# Mutations in a minibinder against a Flavobacteriaceae outer membrane protein

The binder covers a largely hydrophobic stretch of β-strands, together with neighbouring loops rich in basic and polar residues, on an outer membrane insertion signal domain protein from Flavobacteriaceae. All structures and effects on binding described here are computed, not measured.

Target sequence: MKYFYLLFLMPLLAKAQIIFTESLATPIDTTKQIQGTIAPEFNFKTERENFFQLKNNANISFLVKNRHALTFLNQVEMIRSGADISVNNGFLHGEYRYIVRKAIEIYPFMESVWTPSRGLELKLAAGLQSRFHLIHTNHFIWLMGLGFFGEYEQWNFDGVPLPHNYVGHKYQRSIKSQIHTGFKFQLTEKWLLIASAYMHNRLDSNIVNPRWALALDLRHKITEHFGVWFSYQYLYHTRPIVPVRKGYTVTTGGVFISF

Starting binder, 85 residues: ESEEQRRKKELLAELRRQGAKAFAKYLERVLALPDDEDDVPDMLQDFGGPDGKKKKDYIPAPPDEQPRMPVIFIAIFSLFVELSQ

The two are predicted to dock like this:
């Protein structure tokens, strides 16, 4: 029983998880200095053992000046399996957007990830990304992003089933590149469709092990401040650490509250 | 080593060359655009404003053969993922 949960969780988080920044951010409305979204979700599974997951996604943006914006993304997750309660998993991502020229943005960022239920006590990352708007109209945005970042990870595998001779604590540093693309469609005033793709690759290693992810997100505004959302995600690990599928799908949905 | 492997390398090199050329043309076009202070609020605005006021397209779709540019970028992204395996 416990090994099933650990095996399900381990392949996704043996390396740093890709954050779907284009999926999680709220489209900017320049009439509001402060804006954002809160999007909670619940999951219950009763097939083998009671499983409860509470997850909340939040974002907030501050329009500092005409060429400057500050955006924070947050996720908090609590997992309960039977009588055991996992610690909070989550992330925090902050980025500062600066428009250098028409269609070209530079955004330094910092992020932290903690998923102790999967062995990751702390990940810190910081870097610089560029965003190129290839098309940007009132109803459609197509962009590409390219960036580089440094990463620091602390792993603790105590209480996680591991091979007999595996070390309980591990520290890693790496330098990575990121490329991503996003397609955002304001289909109507109430319907928003976002498609995005991401790839991460390690630069300070001769081992080629890229990770990529796809996301398709649909949002429907019911009122000015309330709506529903749907998300489909596909994650691909070129070399999984455990003998599981290389590809993995996630389908979720819930409500959102905008301000 | 193999003939198939050699043909794949040649295809990837050509696609990278075409992608770099397309990106350079994109940069030339964007850097020639006026960078007026009046356009800056539109640069932050993702879609038409909530007041229902329509604004000019910020970066319009290119007119001629440039509808192929999205396909070329998608192809390069996909091949980069394949090559990185």
């Amino acid at each position: 029983m416990k090994y099933f949960y650990l095996l399900f969780l381990m392949p996704l988080l043996a390396k740093a998880q890709i954050i779907f920044t284009e999926s999680l951010a709220t489209p900017i409305d320049t009439t509001k200095q402060i804006q954002g979204t809160i999007a909670p979700e619940f999951n219950f599974k009763t097939e083998r053992e009671n499983f409860f997951q509470l997850k909340n996604n939040a974002n907030i943006s501050f329009l500092v000046k005409n060429r400057h914006a500050l955006t924070f993304l947050n996720q908090v997750e609590m997992i309960r399996s039977g009588a055991d309660i996992s610690v909070n998993n989550g992330f925090l991502h902050g980025e500062y957007r600066y428009i250098v020229r028409k269609a070209i943005e530079i955004y330094p960022f910092m992020e932290s990830v903690w998923t102790p239920s999967r062995g990751l006590e702390l990940k810190l990352a910081a870097g610089l990304q560029s965003r190129f708007h290839l098309i940007h109209t009132n109803h459609f945005i197509w962009l590409m992003g390219l960036g580089f970042f440094g990463e620091y990870e602390q792993w603790n595998f105590d209480g996680v089933p591991l091979p007999h001779n595996y070390v309980g604590h591990k520290y890693q540093r790496s330098i990575k590149s990121q490329i991503h693309t996003g397609f955002k469609f304001q289909l109507t005033e109430k319907w928003l469709l976002i498609a995005s793709a991401y790839m991460h690759n390690r630069l300070d290693s001769n081992i080629v092990n890229p990770r990529w992810a796809l996301a398709l997100d649909l949002r429907h505004k019911i009122t000015e401040h309330f709506g529903v959302w749907f998300s489909y995600q596909y994650l691909y690990h070129t070399r999984p650490i455990v003998p599981v599928r290389k590809g993995y799908t996630v389908t979720t949905g819930g409500v959102f509250i905008s301000f | 080593e193999s003939e198939e492997q050699r043909r794949k390398k040649e295809l990837l090199a050509e696609l990278r060359r075409q992608g770099a050329k397309a990106f350079a043309k994109y940069l030339e076009r964007v850097l020639a655009l006026p960078d007026d202070e009046d356009d800056v609020p539109d640069m932050l605005q993702d879609f038409g404003g909530p007041d229902g006021k329509k604004k000019k397209d910020y970066i319009p779709a290119p007119p001629d053969e440039q509808p192929r540019m999205p396909v070329i970028f998608i192809a390069i992204f996909s091949l980069f993922v394949e090559l990185s395996q």

Each step mutates the baseline, the best design up to that point. Mutated residues always belong to the binder.

## Step 1: Met43Lys/Pro50His/Gln85Asn

Met43 in helix 2 rests against target Ile99 and Lys102, Pro50 meets target Asp29, and Gln85 grazes target Val208. The modelled interface deteriorates sharply, and the starting design is retained. The variant cannot be placed reliably. Repulsion between Lys43 and target Lys102 is plausible, although the mutations are not tested separately.

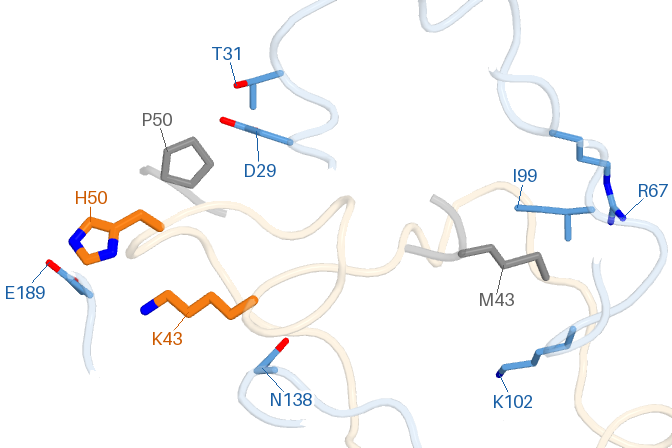
Met43Lys/Pro50His overlaid on the earlier pose, with old side chains gray, new ones orange, and target residues, including Asp29, Ile99 and Lys102, blue. In every panel, a dashed line is a polar contact in that particular model; only those that persist from model to model count as bonds in the text.

## Step 2: Pro34Asp

Loop residue Pro34 only brushes target Lys102. The mutation is predicted to be advantageous and enters the baseline. Asp34 makes equally little contact, but the pose shifts, and binder Lys55 and Ala61 gain hydrogen bonds to target His136 and Leu134, respectively. A more flexible loop, or negative charge near a basic patch, may be responsible.

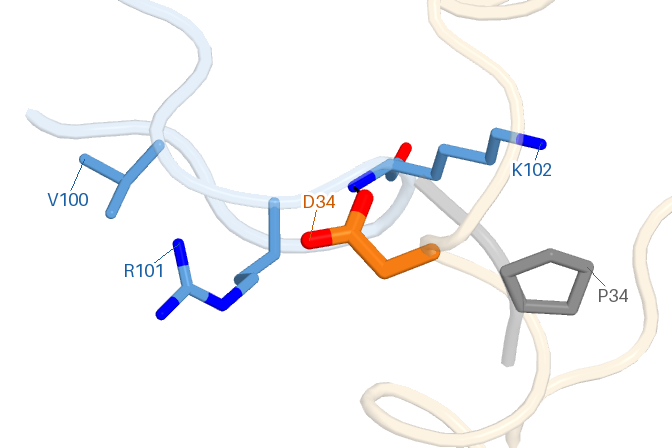
Pro34Asp beside target Val100, Arg101 and Lys102.

## Step 3: Leu44Met/Phe73His

Leu44 contacts target Arg97 and Ile99, while Phe73 in helix 3 lies on target Phe132, Met144 and Leu146. Predicted to be damaging, the pair is dropped. Met44 reaches more of the target, and His73 hydrogen-bonds to target Trp142 and Thr181. These gains may not repay the cost of a polar ring on a hydrophobic surface, though either mutation could be at fault.

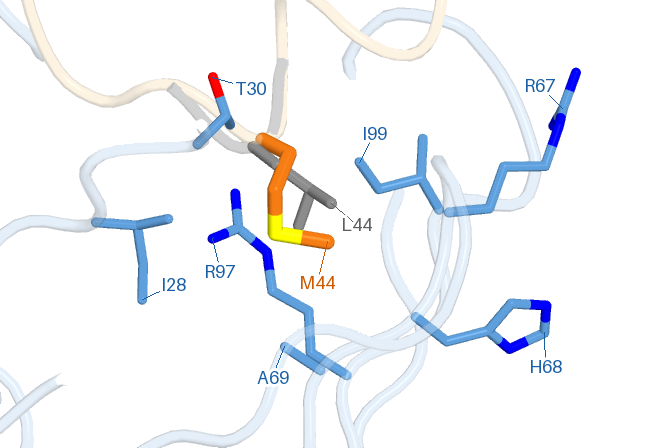
Leu44Met among target Ile28, Arg67, Arg97 and Ile99.

## Step 4: Val30Gly/Asp36Glu

Val30 in helix 1 sits against target Ala103 and Ile104; Asp36 has no persistent partner. The modelled interface deteriorates greatly, so the baseline stands. No dependable pose emerges. Glycine probably removes hydrophobic packing and loosens the helix, but a contribution from Glu36 cannot be excluded.

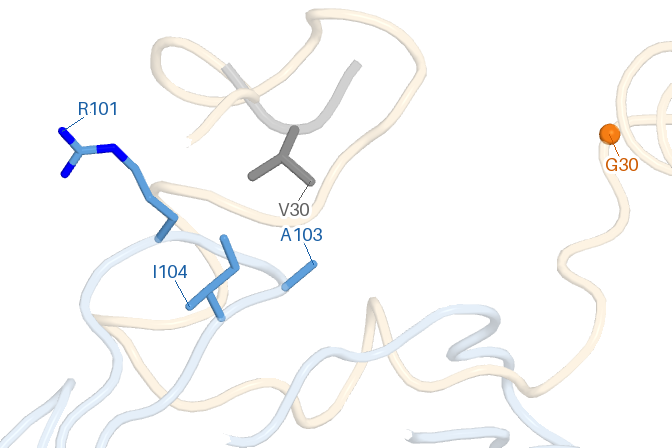
Val30Gly overlaid on the earlier pose near target Arg101, Ala103 and Ile104.

## Step 5: Leu44Glu/Phe77Lys

Leu44 touches target Arg97 and Ile99, and Phe77 in helix 3 covers a patch including target Leu146, Ile179 and Met199. The combination is predicted to be severely damaging and is discarded. Its binding position is uncertain, but both mutations put charges where nonpolar groups had packed, which likely carries a desolvation cost.

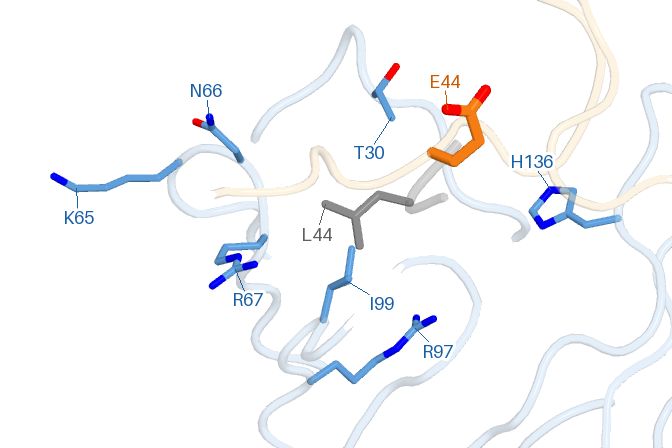
Leu44Glu near target Arg67, Arg97 and Ile99.

## Step 6: Pro60Met/Phe80Arg

Loop residue Pro60 lies against target Ala103 and Leu134, and Phe80 in helix 3 against target Phe148. The modelled interface improves, and both mutations carry forward. Met60 forms a backbone hydrogen bond with target Leu134, while Arg80 bonds to the backbone of target Ser205. Replacing proline supplies a backbone NH that may aid pairing with the target strand, but the credit cannot be divided.

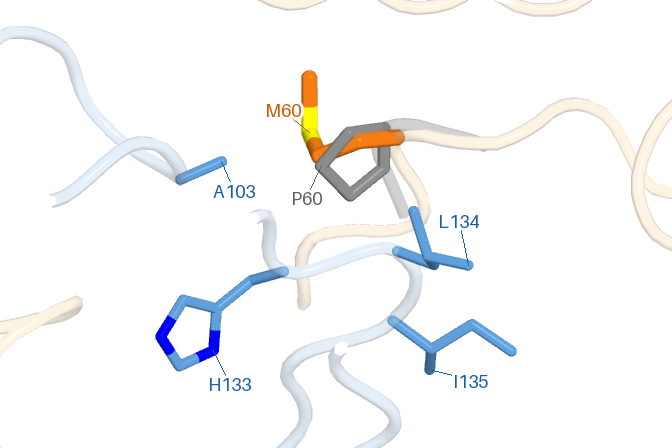
Pro60Met alongside target Ala103, His133 and Leu134.

## Step 7: Asp46Glu/Gln66Asn

Loop residue Asp46 hydrogen-bonds to the backbone of target Ile28 through both its side chain and main chain; Gln66 touches target Trp142. This pair is predicted to be damaging and is not kept. Glu46 trades the Ile28 bonds for a salt bridge to target Lys184, while Asn66 retains its partner. The shorter aspartate may fit this site better.

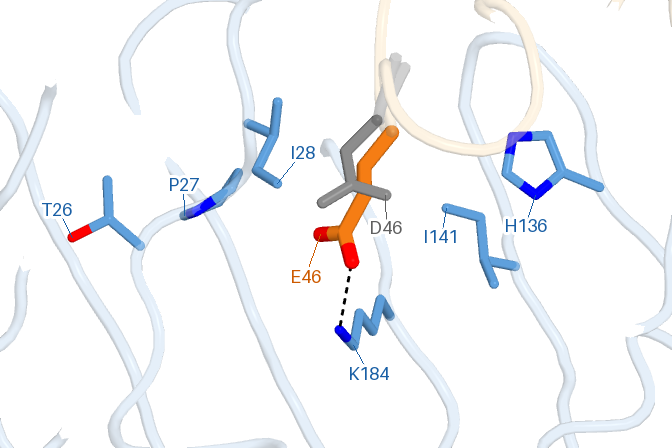
Asp46Glu with target Pro27, Ile28, Ile141 and Lys184.

## Step 8: Leu33Ala

Leu33, in the loop after helix 1, leans on target Lys102. With alanine here, the modelled interface deteriorates markedly, so leucine stays. Ala33 makes no lasting contact, suggesting that a larger side chain is needed to reach the lysine's aliphatic stem.

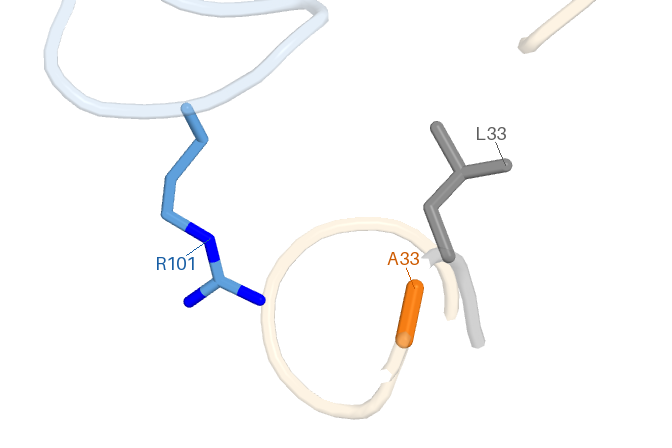
Leu33Ala near target Arg101, with the old binder overlaid on the new pose.

## Step 9: Gln18Leu

Gln18 in helix 1 has no stable contact with the target. The mutation is predicted to be strongly damaging and is rejected. Leu18 also lacks a partner, while binder Ile76 and Phe77 lose some packing on the strands. Local contacts do not explain the result.

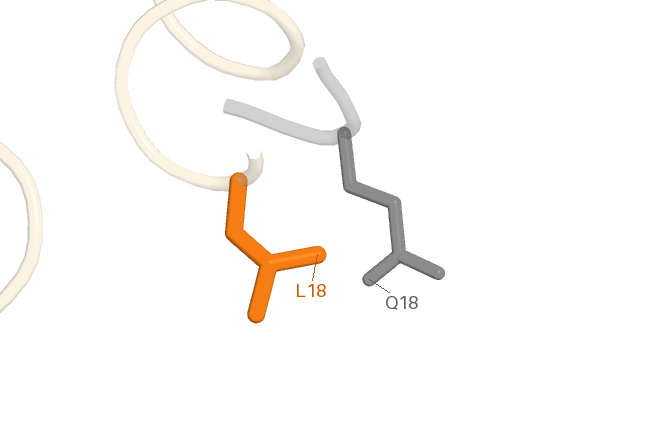
Gln18Leu, with no target residue close enough to draw.

## Step 10: Asp35Thr

Loop residue Asp35 forms a salt bridge with target Arg67 and touches target Arg101. The modelled interface deteriorates, leaving the baseline unchanged. Thr35 disengages, and although binder Asp34 now pairs with Arg101, this basic patch appears to favor keeping the acid at position 35.

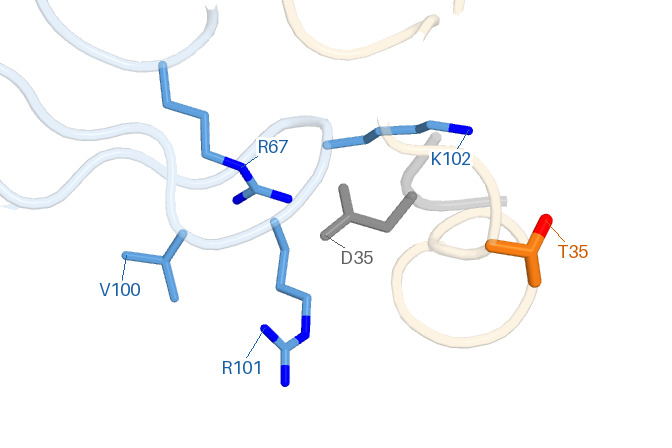
Asp35Thr beside target Arg67, Arg101 and Lys102.

## Step 11: Pro50Gln/Met60Ile

Pro50 touches target Asp29, and Met60 pairs with the backbone of target Leu134. The mutations are predicted to be tolerated, with no clear gain, and are not adopted. Gln50 loses its contact, whereas Ile60 keeps the hydrogen bond and adds packing against target Ala103 and Leu134. Both sites may be permissive, or the effects may cancel.

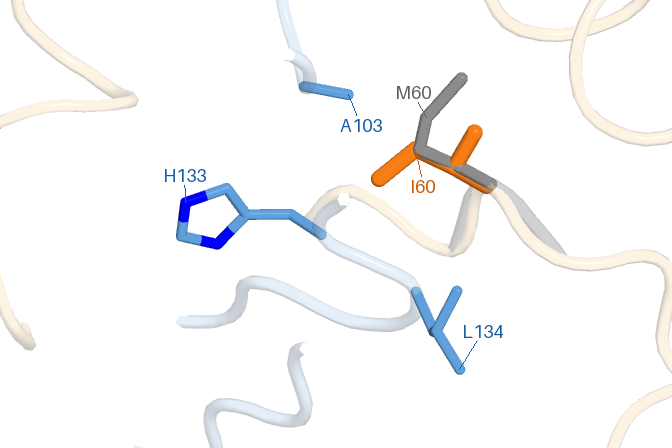
Met60Ile with target Ala103, His133 and Leu134.

## Step 12: Pro67Val/Met69Phe/Pro70Phe

In helix 3, Pro67 has no regular partner, Met69 touches target Leu134, and Pro70 skims target Met144. The set is predicted to be advantageous and joins the baseline. Val67 remains unengaged, Phe69 keeps the Leu134 contact, and Phe70 settles on target Trp142 and Phe183. Added aromatic packing and removal of helix-breaking prolines could both contribute.

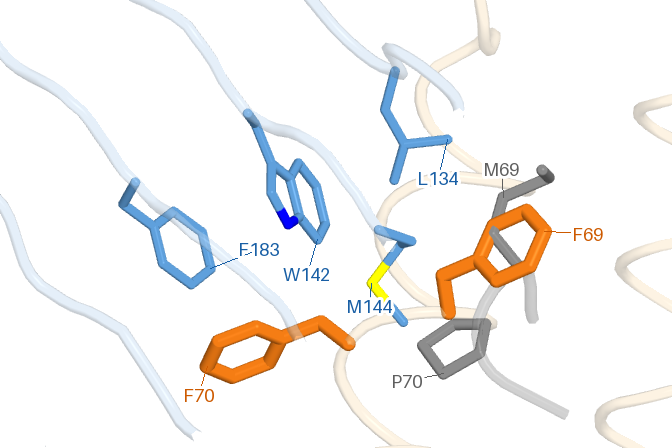
Met69Phe/Pro70Phe with target Leu134, Trp142, Met144 and Phe183.

## Step 13: Ala22Val/Glu82Asp

Neither Ala22 in helix 1 nor Glu82 in helix 3 consistently touches the target. The modelled interface deteriorates substantially, and both mutations are dropped. The new residues are likewise unengaged, so their contacts offer no explanation; the lower helix propensities of valine and aspartate might matter.

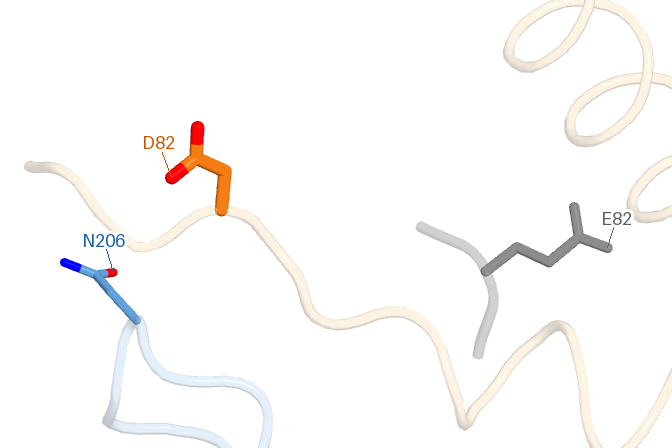
Glu82Asp near target Asn206, with the old binder overlaid on the new pose.

## Step 14: Asp57Lys

Loop residue Asp57 rests on target Thr137 and hydrogen-bonds to target Asn138. Reversing its charge is predicted to be highly damaging, so aspartate remains. Lys57 still meets Thr137 but loses the hydrogen bond. That loss, or added positive charge in an already lysine-rich binder loop, may unsettle the segment.

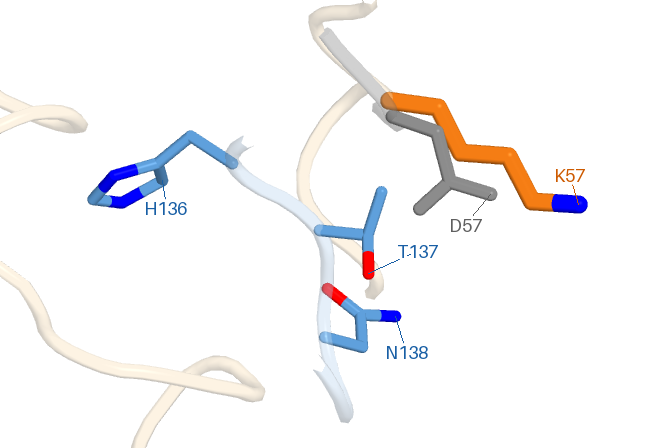
Asp57Lys beside target His136, Thr137 and Asn138.

## Step 15: Gln45Gly/Lys56Arg/Met60Asn

Gln45 hydrogen-bonds to target Ile28, Thr30 and His136, Lys56 grazes His136, and Met60 now lies against target Lys102, Ala103 and Leu134. The modelled interface deteriorates steeply, and the baseline holds. In a shifted pose, Gly45 loses those bonds, Arg56 approaches the like-charged target Lys102, and Asn60 bonds to the target backbone but gives up its packing. Any of these could contribute.

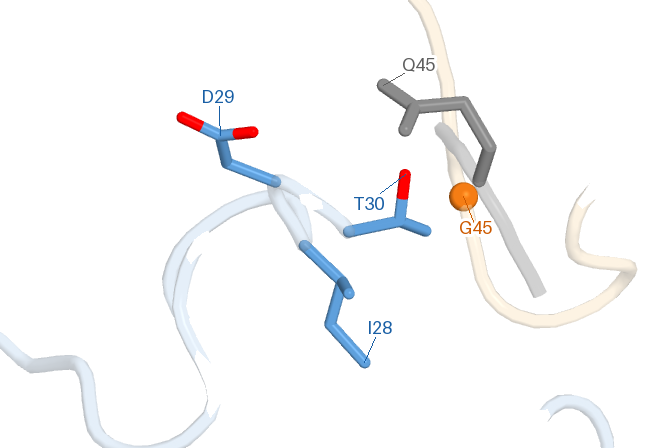
Gln45Gly with target Ile28, Asp29 and Thr30.

## Step 16: Phe47Met

Loop residue Phe47 occupies a site that includes target Pro27, Asn138, Ile141, Lys184 and Leu192. Methionine is predicted to be damaging and is not retained. Met47 stays in the site but no longer reaches Pro27, Asn138 or Leu192, suggesting that a broad ring fills it better.

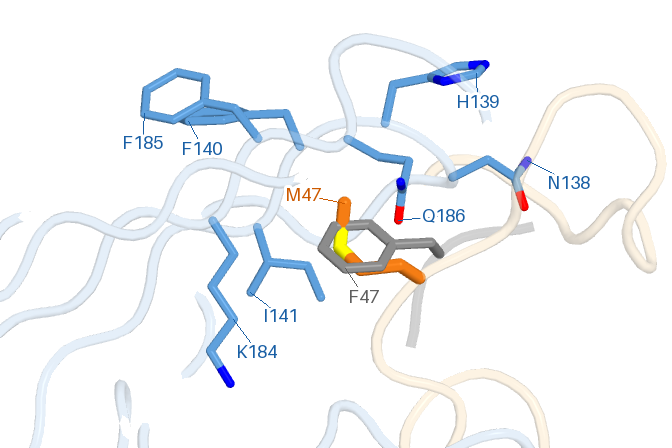
Phe47Met among target His139, Ile141, Lys184 and Gln186.

## The final design and the target's preferences

The best design comes from step 12 and carries Pro34Asp/Pro60Met/Pro67Val/Met69Phe/Pro70Phe/Phe80Arg. Its interface is confidently modelled and greatly improved over the start.

Final sequence: ESEEQRRKKELLAELRRQGAKAFAKYLERVLALDDDEDDVPDMLQDFGGPDGKKKKDYIMAPPDEQVRFFVIFIAIFSLRVELSQ

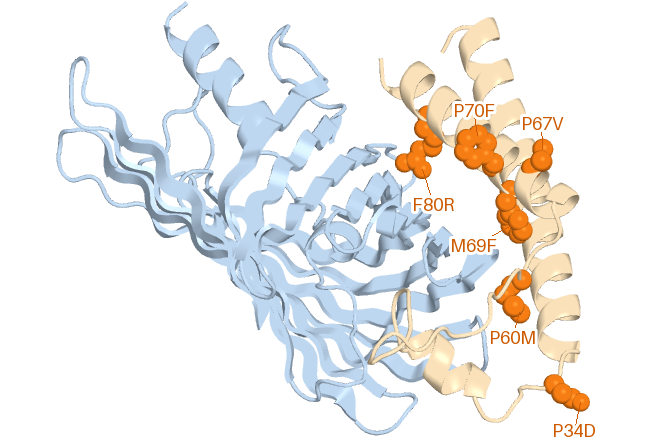
The final complex, with the target pale blue, the binder pale orange, and side chains that differ from the start as orange spheres.

On the target's strands, the predictions favor large hydrophobic side chains: binder Phe70 against Trp142 and Phe183, binder Phe73 and Phe77 around Met199, and binder Phe47 beside Ile141. Of these, only position 47 is tested alone. Further along helix 3, binder Arg80 supplies a hydrogen bond to target Asn201.

Around target Ile99 to Ile104, they favor nonpolar binder residues at 30, 33, 43 and 44, with aspartates at 34 and 35 near target Arg101 and Lys102. The binder's long loop appears to rely on well-placed hydrogen bonds: Gln45 and Asp46 to target Ile28, Asp57 to target Asn138, and the backbone of a methionine or isoleucine at 60 to target Leu134.

The predictions disfavor variants that shrink the nonpolar anchors or make them polar or charged, and those that replace binder Asp35, Asp46 or Asp57, though much of this evidence comes from combined mutations. Positions without direct contacts also call for caution, since Gln18Leu and Ala22Val/Glu82Asp both carry large predicted costs.